# Design review: a minibinder for a Cellvibrio 2TM effector protein

The binder covers a long, mostly helical surface of the SMODS and SLOG-associating 2TM effector domain-containing protein from Cellvibrio. Hydrophobic patches there are interspersed with polar and charged side chains, and the 94-residue binder meets them with its first and third helices.

Target sequence: MTNKELKFVASLKRSLKINVYVYAVVAITALCNSYFQFMPELNTVYSLALGIVFCFVSLSNYLGDTQLHKCSEIIDGLINKDPELIKRLNEIKEGKVKI

Starting binder: SQMEKFLRAFYRMKVKQHKYYVKMFGRIVDSLKLPNPEQAEELKQLLKKMQKTLKKVERLLKNGGSLEEIFMEMMIYHSQMKQFVQVLEKVYNN

Modelled complex:
């Protein structure tokens, strides 16, 4: 495996954690926007429906990211069978990346 | 609406992100030199399906496709990811 691939594996779990915060912010913003922005509009039912769809979109992406987390765990497990790859991965996580 | 524009921007970001993930998973599958060539080929075929689905979502976003259609294609992508993980679990347990 190349250092680029090991760096991707090392950063994937952190990126997924950041994505959870992004989904939470997006969901909260959408609910607030649906409630406050749609109140002045004539068709509040349509505006509310869009807010609900957005919440489903956020939930769907959250559940999809759980599959990515499982993928990351399995790849880490396969790397753990090779002591040299473990050493290189830990060096990347600690910021001691060479090449 | 502003909400619709935001959802489309969100999906453009997600498609770009996932295209990179699929590319990197393909490289990782090749680099791991899996002992069972049938499992390795199954993983690669699932990644190709996932890439095709993401390209379809990207075209829908560029051509002004409906949010409903975009959402449904992303659900197909997530199902393909689940299948990919299931094959990876078989690989790990062997």
């Amino acid at each position: 495996m190349t250092n680029k691939e090991l760096k991707f594996v090392a950063s994937l779990k952190r990126s997924l954690k950041i994505n959870v915060y992004v989904y939470a912010v997006v969901a909260i913003t959408a609910l607030c926007n649906s409630y406050f922005q749609f109140m002045p509009e004539l068709n509040t039912v349509y505006s509310l429906a869009l807010g609900i769809v957005f919440c489903f979109v956020s939930l769907s992406n959250y559940l999809g990211d759980t599959q990515l987390h499982k993928c990351s765990e399995i790849i880490d497990g396969l790397i753990n069978k090779d002591p040299e790859l473990i050493k290189r991965l830990n060096e990347i996580k600690e910021g001691k990346v060479k090449i | 609406s502003q909400m619709e524009k935001f959802l489309r921007a969100f999906y453009r970001m997600k498609v770009k992100q996932h295209k990179y993930y699929v590319k990197m998973f393909g490289r990782i599958v090749d680099s791991l030199k899996l002992p069972n060539p049938e499992q390795a080929e199954e993983l690669k075929q699932l990644l190709k399906k996932m890439q095709k689905t993401l390209k379809k979502v990207e075209r829908l976003l560029k051509n002004g496709g409906s949010l409903e259609e975009i959402f449904m294609e992303m659900m197909i992508y997530h199902s393909q990811m689940k299948q990919f993980v299931q094959v990876l679990e078989k690989v790990y347990n062997n």

All structures and binding effects here are computed predictions, not measurements. Each candidate modifies the template, meaning the best design so far. Substitutions are always in the binder, and the residues they contact belong to the target.

## Candidate 1

Tyrosine 92 to alanine removes a third-helix ring lying against Ile74, Gly77, Leu78 and Lys81. Judged against the template, it confers essentially no change in predicted binding and is not kept. Alanine only grazes this patch, suggesting that the ring is dispensable here.

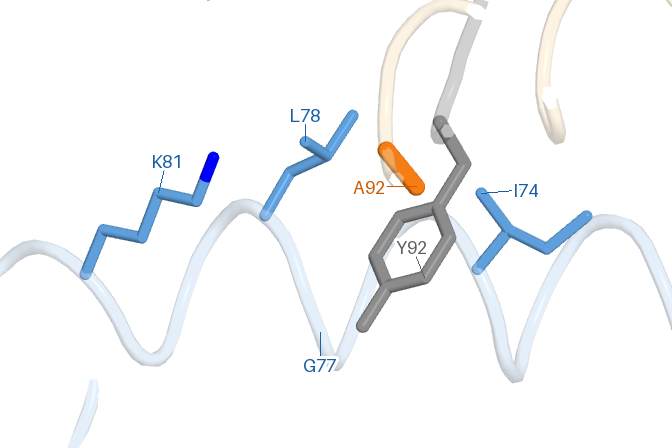
Tyrosine 92 (old, gray) to alanine (new, orange), with target Ile74, Gly77, Leu78 and Lys81 in blue. These views use one predicted model apiece and draw its polar contacts as dashes; the text counts only contacts that most of the models share.

## Candidate 2

Leucine 7 to phenylalanine, tyrosine 20 to valine and valine 85 to phenylalanine come together. The leucine touches Phe54 and Val57, the tyrosine Phe8, and the valine Gln67 and Lys70. The set weakens predicted binding. No reliable binding arrangement emerges, so contacts cannot explain the loss.

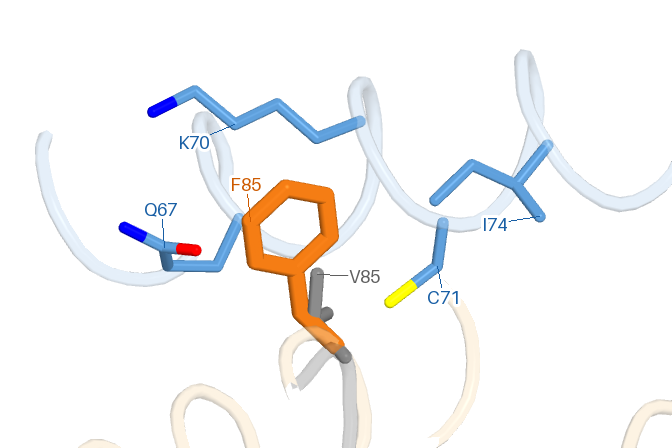
Valine 85 to phenylalanine, with target Gln67, Lys70, Cys71 and Ile74.

## Candidate 3

Tyrosine 20 to methionine replaces a ring on Phe8, while methionine 75 to arginine replaces a marginal contact with Ser60. The pair does essentially nothing to computed binding, and the template stays. The new methionine still meets Phe8, and the arginine finds no stable partner. Position 20 apparently need not be aromatic.

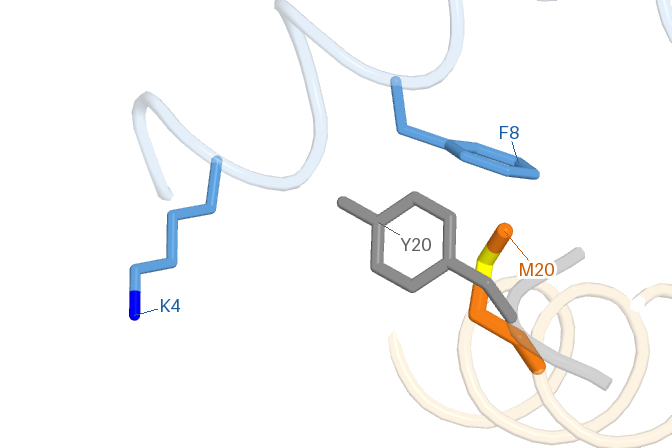
Tyrosine 20 to methionine, with target Lys4 and Phe8.

## Candidate 4

Lysine 14 to arginine accompanies leucine 32 to phenylalanine and lysine 82 to alanine. Binder Lys14 hydrogen-bonds to Tyr23 and forms a salt bridge with Asp65, Leu32 brushes Met1 and Leu78, and Lys82 rests on Gln67. Per the model, binding moves upward, and this becomes the template.

Arginine keeps both polar links and adds a hydrogen bond to Asn61. Phenylalanine covers Met1, Leu78 and Ile79, and alanine still meets Gln67. Richer hydrogen bonding and fuller hydrophobic packing may both contribute, but no substitution is isolated.

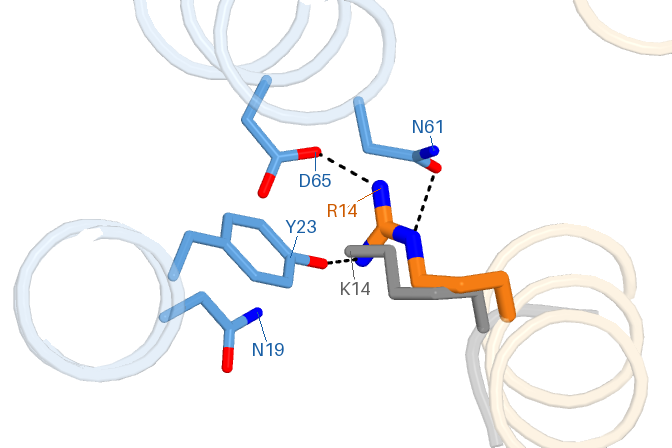
Lysine 14 to arginine, with target Asn19, Tyr23, Asn61 and Asp65.

## Candidate 5

Histidine 78 to tyrosine and glutamate 89 to methionine alter third-helix contacts with Gly64 and Ile74, respectively. When they are introduced, the modelled complex is weaker. Both contacts persist, and tyrosine adds a hydrogen bond to Asn61, so the new contacts offer no clear explanation.

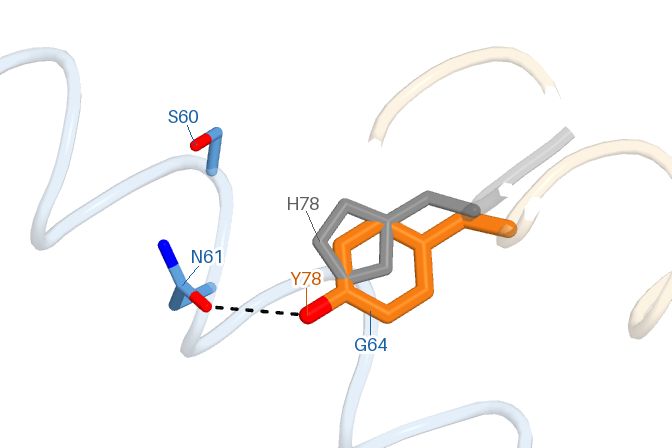
Histidine 78 to tyrosine, with target Ser60, Asn61 and Gly64.

## Candidate 6

Methionine 24 to leucine changes a side chain spanning Lys4, Glu5 and Phe8, and methionine 81 to serine shortens one on Leu68. Judged against the template, the pair confers greatly diminished predicted binding. The binder cannot be placed with confidence. The long, flexible reach of either methionine may matter.

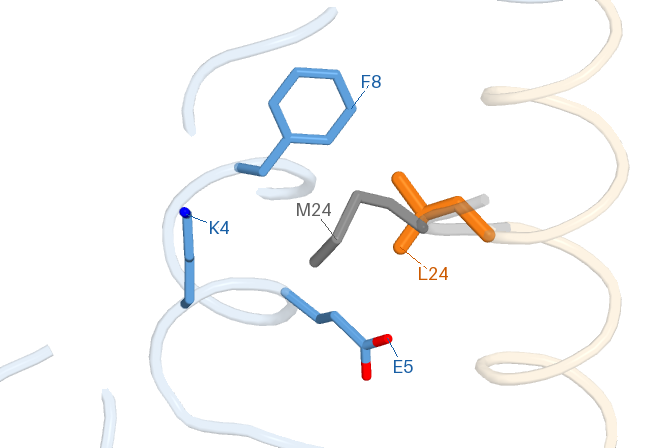
Methionine 24 to leucine, with target Lys4, Glu5 and Phe8.

## Candidate 7

Serine 31 to isoleucine enlarges a residue touching Met1, and histidine 78 to alanine removes the ring over Gly64. Together they sharply weaken predicted binding, leaving no dependable model of the complex. Alanine opposite glycine could leave a gap, or isoleucine could crowd Met1.

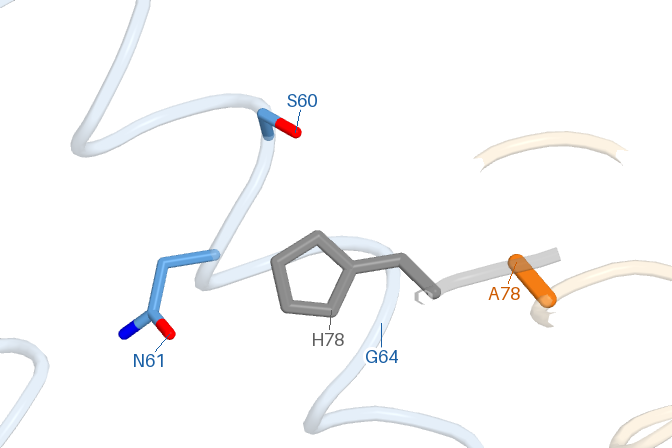
Histidine 78 to alanine, with target Ser60, Asn61 and Gly64.

## Candidate 8

Phenylalanine 10 to tyrosine adds a hydroxyl to a first-helix ring lying among Tyr23, Val57 and Asn61. Its computed effect is to reduce binding. Tyrosine keeps those neighbours and hydrogen-bonds to Asn61, but binder Leu7 loses Phe54 and Val57, and binder Met3 changes partners. That rearrangement may cost more than the bond returns.

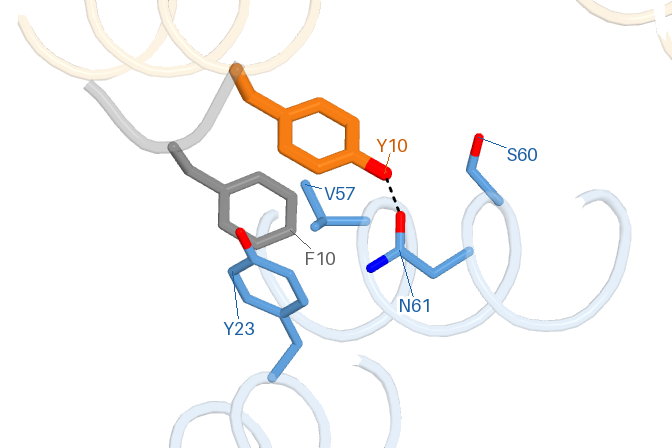
Phenylalanine 10 to tyrosine, with target Tyr23, Val57, Ser60 and Asn61.

## Candidate 9

Phenylalanine 10 to leucine joins phenylalanine 71 to leucine and leucine 88 to aspartate. Binder Phe10 touches Tyr23, Val57 and Asn61, Phe71 meets Val57 and Ser60, and Leu88 meets Cys71 and Ile74. Per the model, binding moves downward. All three positions lose contacts. Smaller side chains and a charge beside hydrophobic Ile74 are both plausible causes.

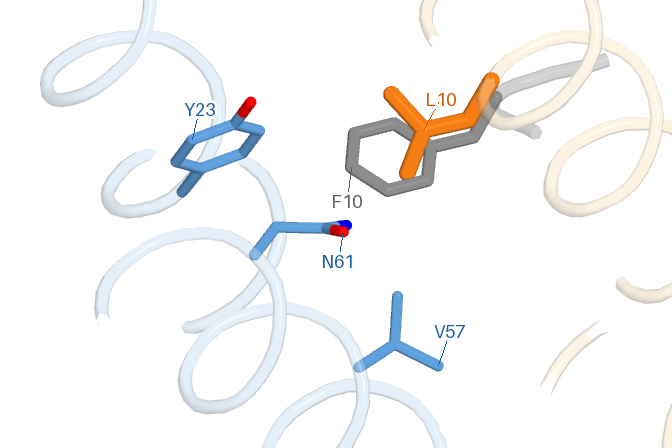
Phenylalanine 10 to leucine, with target Tyr23, Val57 and Asn61.

## Candidate 10

Phenylalanine 25 to isoleucine replaces a first-helix ring surrounded by Phe8, Leu12, Leu68, Cys71 and Ile75. With it, the predicted complex is tighter, and the substitution is carried forward. Isoleucine touches only Phe8 and Cys71, while binder Tyr21 regains a hydrogen bond to Ser15. The smaller side chain may let the helices settle more comfortably.

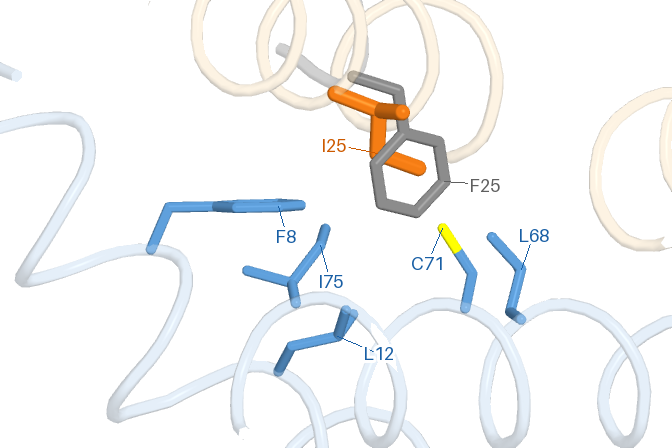
Phenylalanine 25 to isoleucine, with target Phe8, Leu12, Leu68, Cys71 and Ile75.

## Candidate 11

This candidate combines phenylalanine 6 to leucine, phenylalanine 32 to tyrosine and glutamate 89 to phenylalanine. Binder Phe6 touches Val26 and Phe54, Phe32 now meets Met1, Leu78 and Leu85, and Glu89 rests on Ile74. Judged against the template, the set confers diminished predicted binding. Leucine only skims Phe54, tyrosine loses Leu85, and position 89 gains no partner, so thinner packing may be responsible.

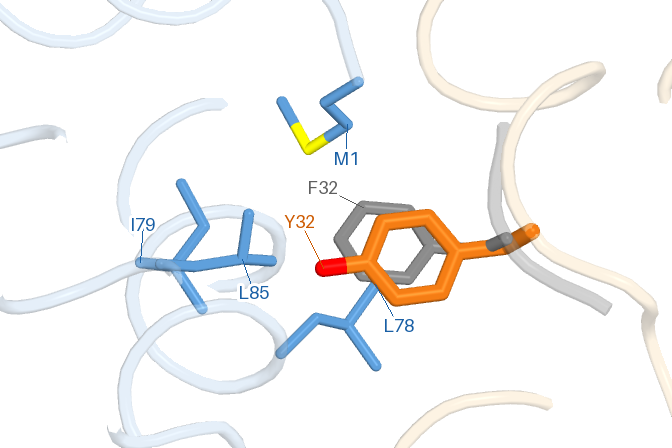
Phenylalanine 32 to tyrosine, with target Met1, Leu78, Ile79 and Leu85.

## Candidate 12

Phenylalanine 10 to tyrosine returns, now with isoleucine 28 to valine. The phenylalanine touches Tyr23, Val57 and Asn61, and the isoleucine Met1, Glu5, Phe8 and Ile75. The pair improves predicted binding, and both enter the template.

Tyrosine again bonds to Asn61, valine sits against Glu5, Val9 and Ile75, and binder Met3 and Leu7 trade Phe54 for Val53. Since tyrosine alone loses ground in candidate 8, the difference may lie in binder Val28, the inherited Ile25, or their interplay with it.

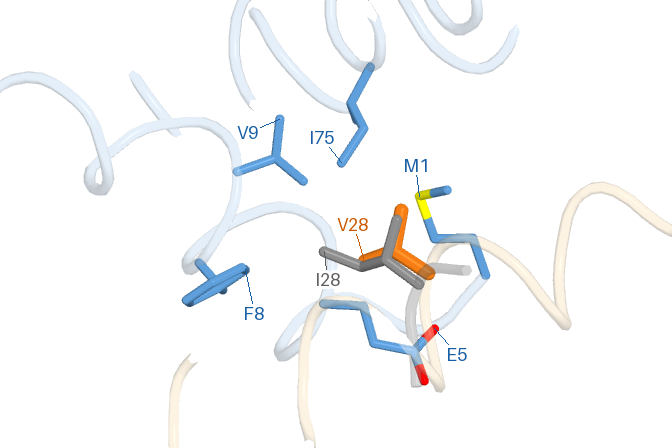
Isoleucine 28 to valine, with target Met1, Glu5, Phe8, Val9 and Ile75.

## Candidate 13

Phenylalanine 32 to leucine removes the ring on Met1, Leu78 and Ile79, and methionine 81 to leucine alters the contact with Gln67 and Leu68. The modelled effect is to reduce binding. Position 32 loses Ile79 while position 81 keeps both partners, which hints at the missing ring without isolating it.

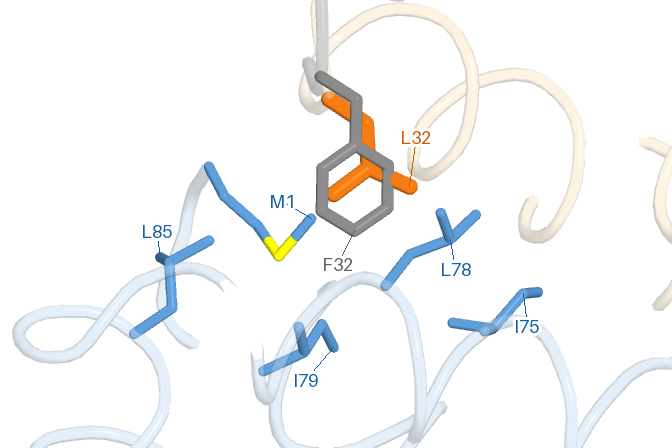
Phenylalanine 32 to leucine, with target Met1, Leu78 and Ile79.

## Candidate 14

Tyrosine 10 to phenylalanine comes with glutamine 17 to phenylalanine and methionine 24 to glutamine. Binder Tyr10 bonds to Asn61, Gln17 grazes Asn19, and Met24 spans Lys4, Glu5 and Phe8. Per the model, binding moves steeply downward.

The new ring at position 17 reaches Leu16 and Leu68, but binder Tyr21 loses Leu16. Position 10 gives up its hydrogen bond, and position 24 keeps only Phe8. Any of these could contribute.

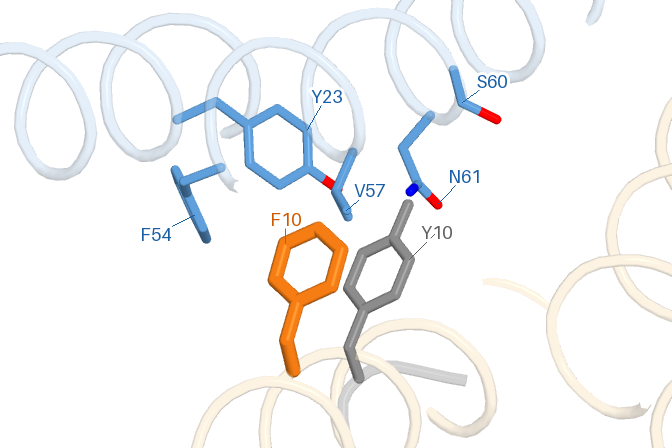
Tyrosine 10 to phenylalanine, with target Tyr23, Phe54, Val57 and Asn61.

## Candidate 15

Leucine 7 to valine shortens a first-helix side chain resting on Val53. When it is introduced, the computed complex is weaker. Valine holds no lasting contact, probably for lack of reach, and binder His18 loses its hydrogen bond to Asp65.

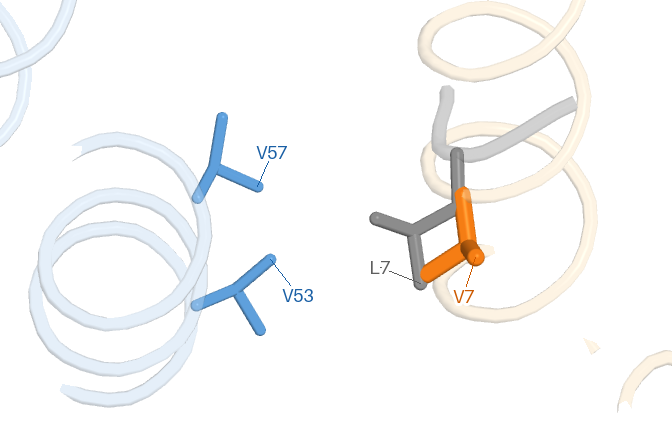
Leucine 7 to valine, with target Val53 and Val57.

## Candidate 16

Phenylalanine 32 to tyrosine, now alone, adds a hydroxyl to the ring on Met1, Leu78 and Ile79. Judged against the template, it confers greatly diminished predicted binding. Only the Leu78 contact survives, suggesting that this hydrophobic patch accommodates a polar group poorly.

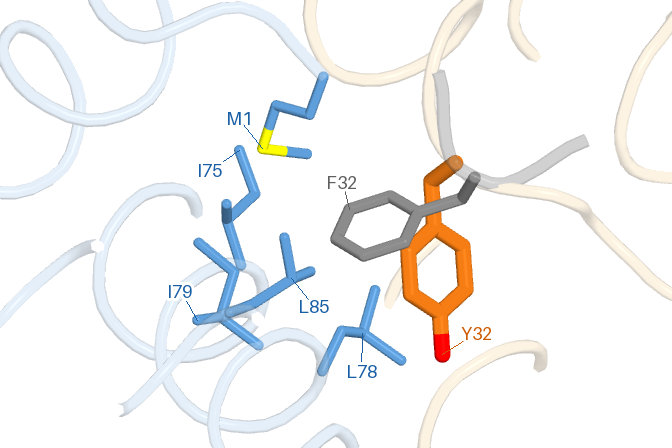
Phenylalanine 32 to tyrosine, with target Met1, Leu78 and Ile79.

## What the target wants

Candidate 12 is the best design, with a confidently modelled interface and far better predicted binding than the start. It carries the new residues Tyr10, Arg14, Ile25, Val28, Phe32 and Ala82.

Final binder: SQMEKFLRAYYRMRVKQHKYYVKMIGRVVDSFKLPNPEQAEELKQLLKKMQKTLKKVERLLKNGGSLEEIFMEMMIYHSQMAQFVQVLEKVYNN

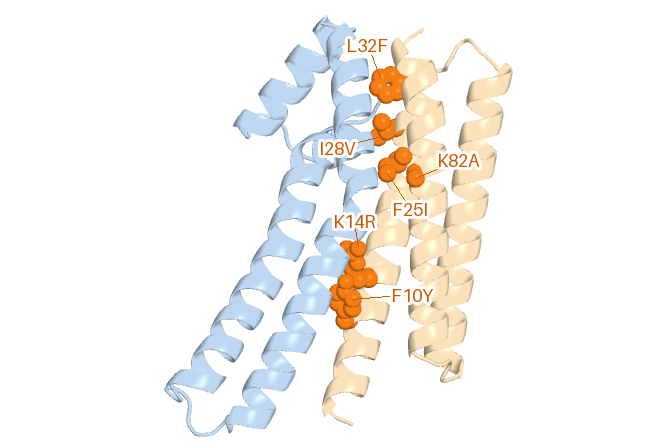
The final complex, with the target pale blue, the binder pale orange and side chains that differ from the start as orange spheres.

The predictions favor a first helix with hydrophobic contacts on either side of a polar centre. Single substitutions give the clearest preferences: phenylalanine at binder position 32 against Met1, Leu78 and Ile79, compact isoleucine at 25 against Phe8 and Cys71, and leucine at 7 to reach Val53. In the centre, binder Tyr10, Arg14 and His18 bond with target Asn61 and Asp65, although their separate benefits are unproven. Combined substitutions also support keeping binder Met24 and Val28, along with His78, Met81 and Leu88 on the third helix, while positions 20 and 92 appear tolerant.

The predictions argue against a hydroxyl on the ring at 32, a shorter side chain at 7 and, less certainly, a charge at 88 or the loss of Met24 or His78. They appear to reward fit more than added contacts, so a substitution is best judged again whenever its neighbours change.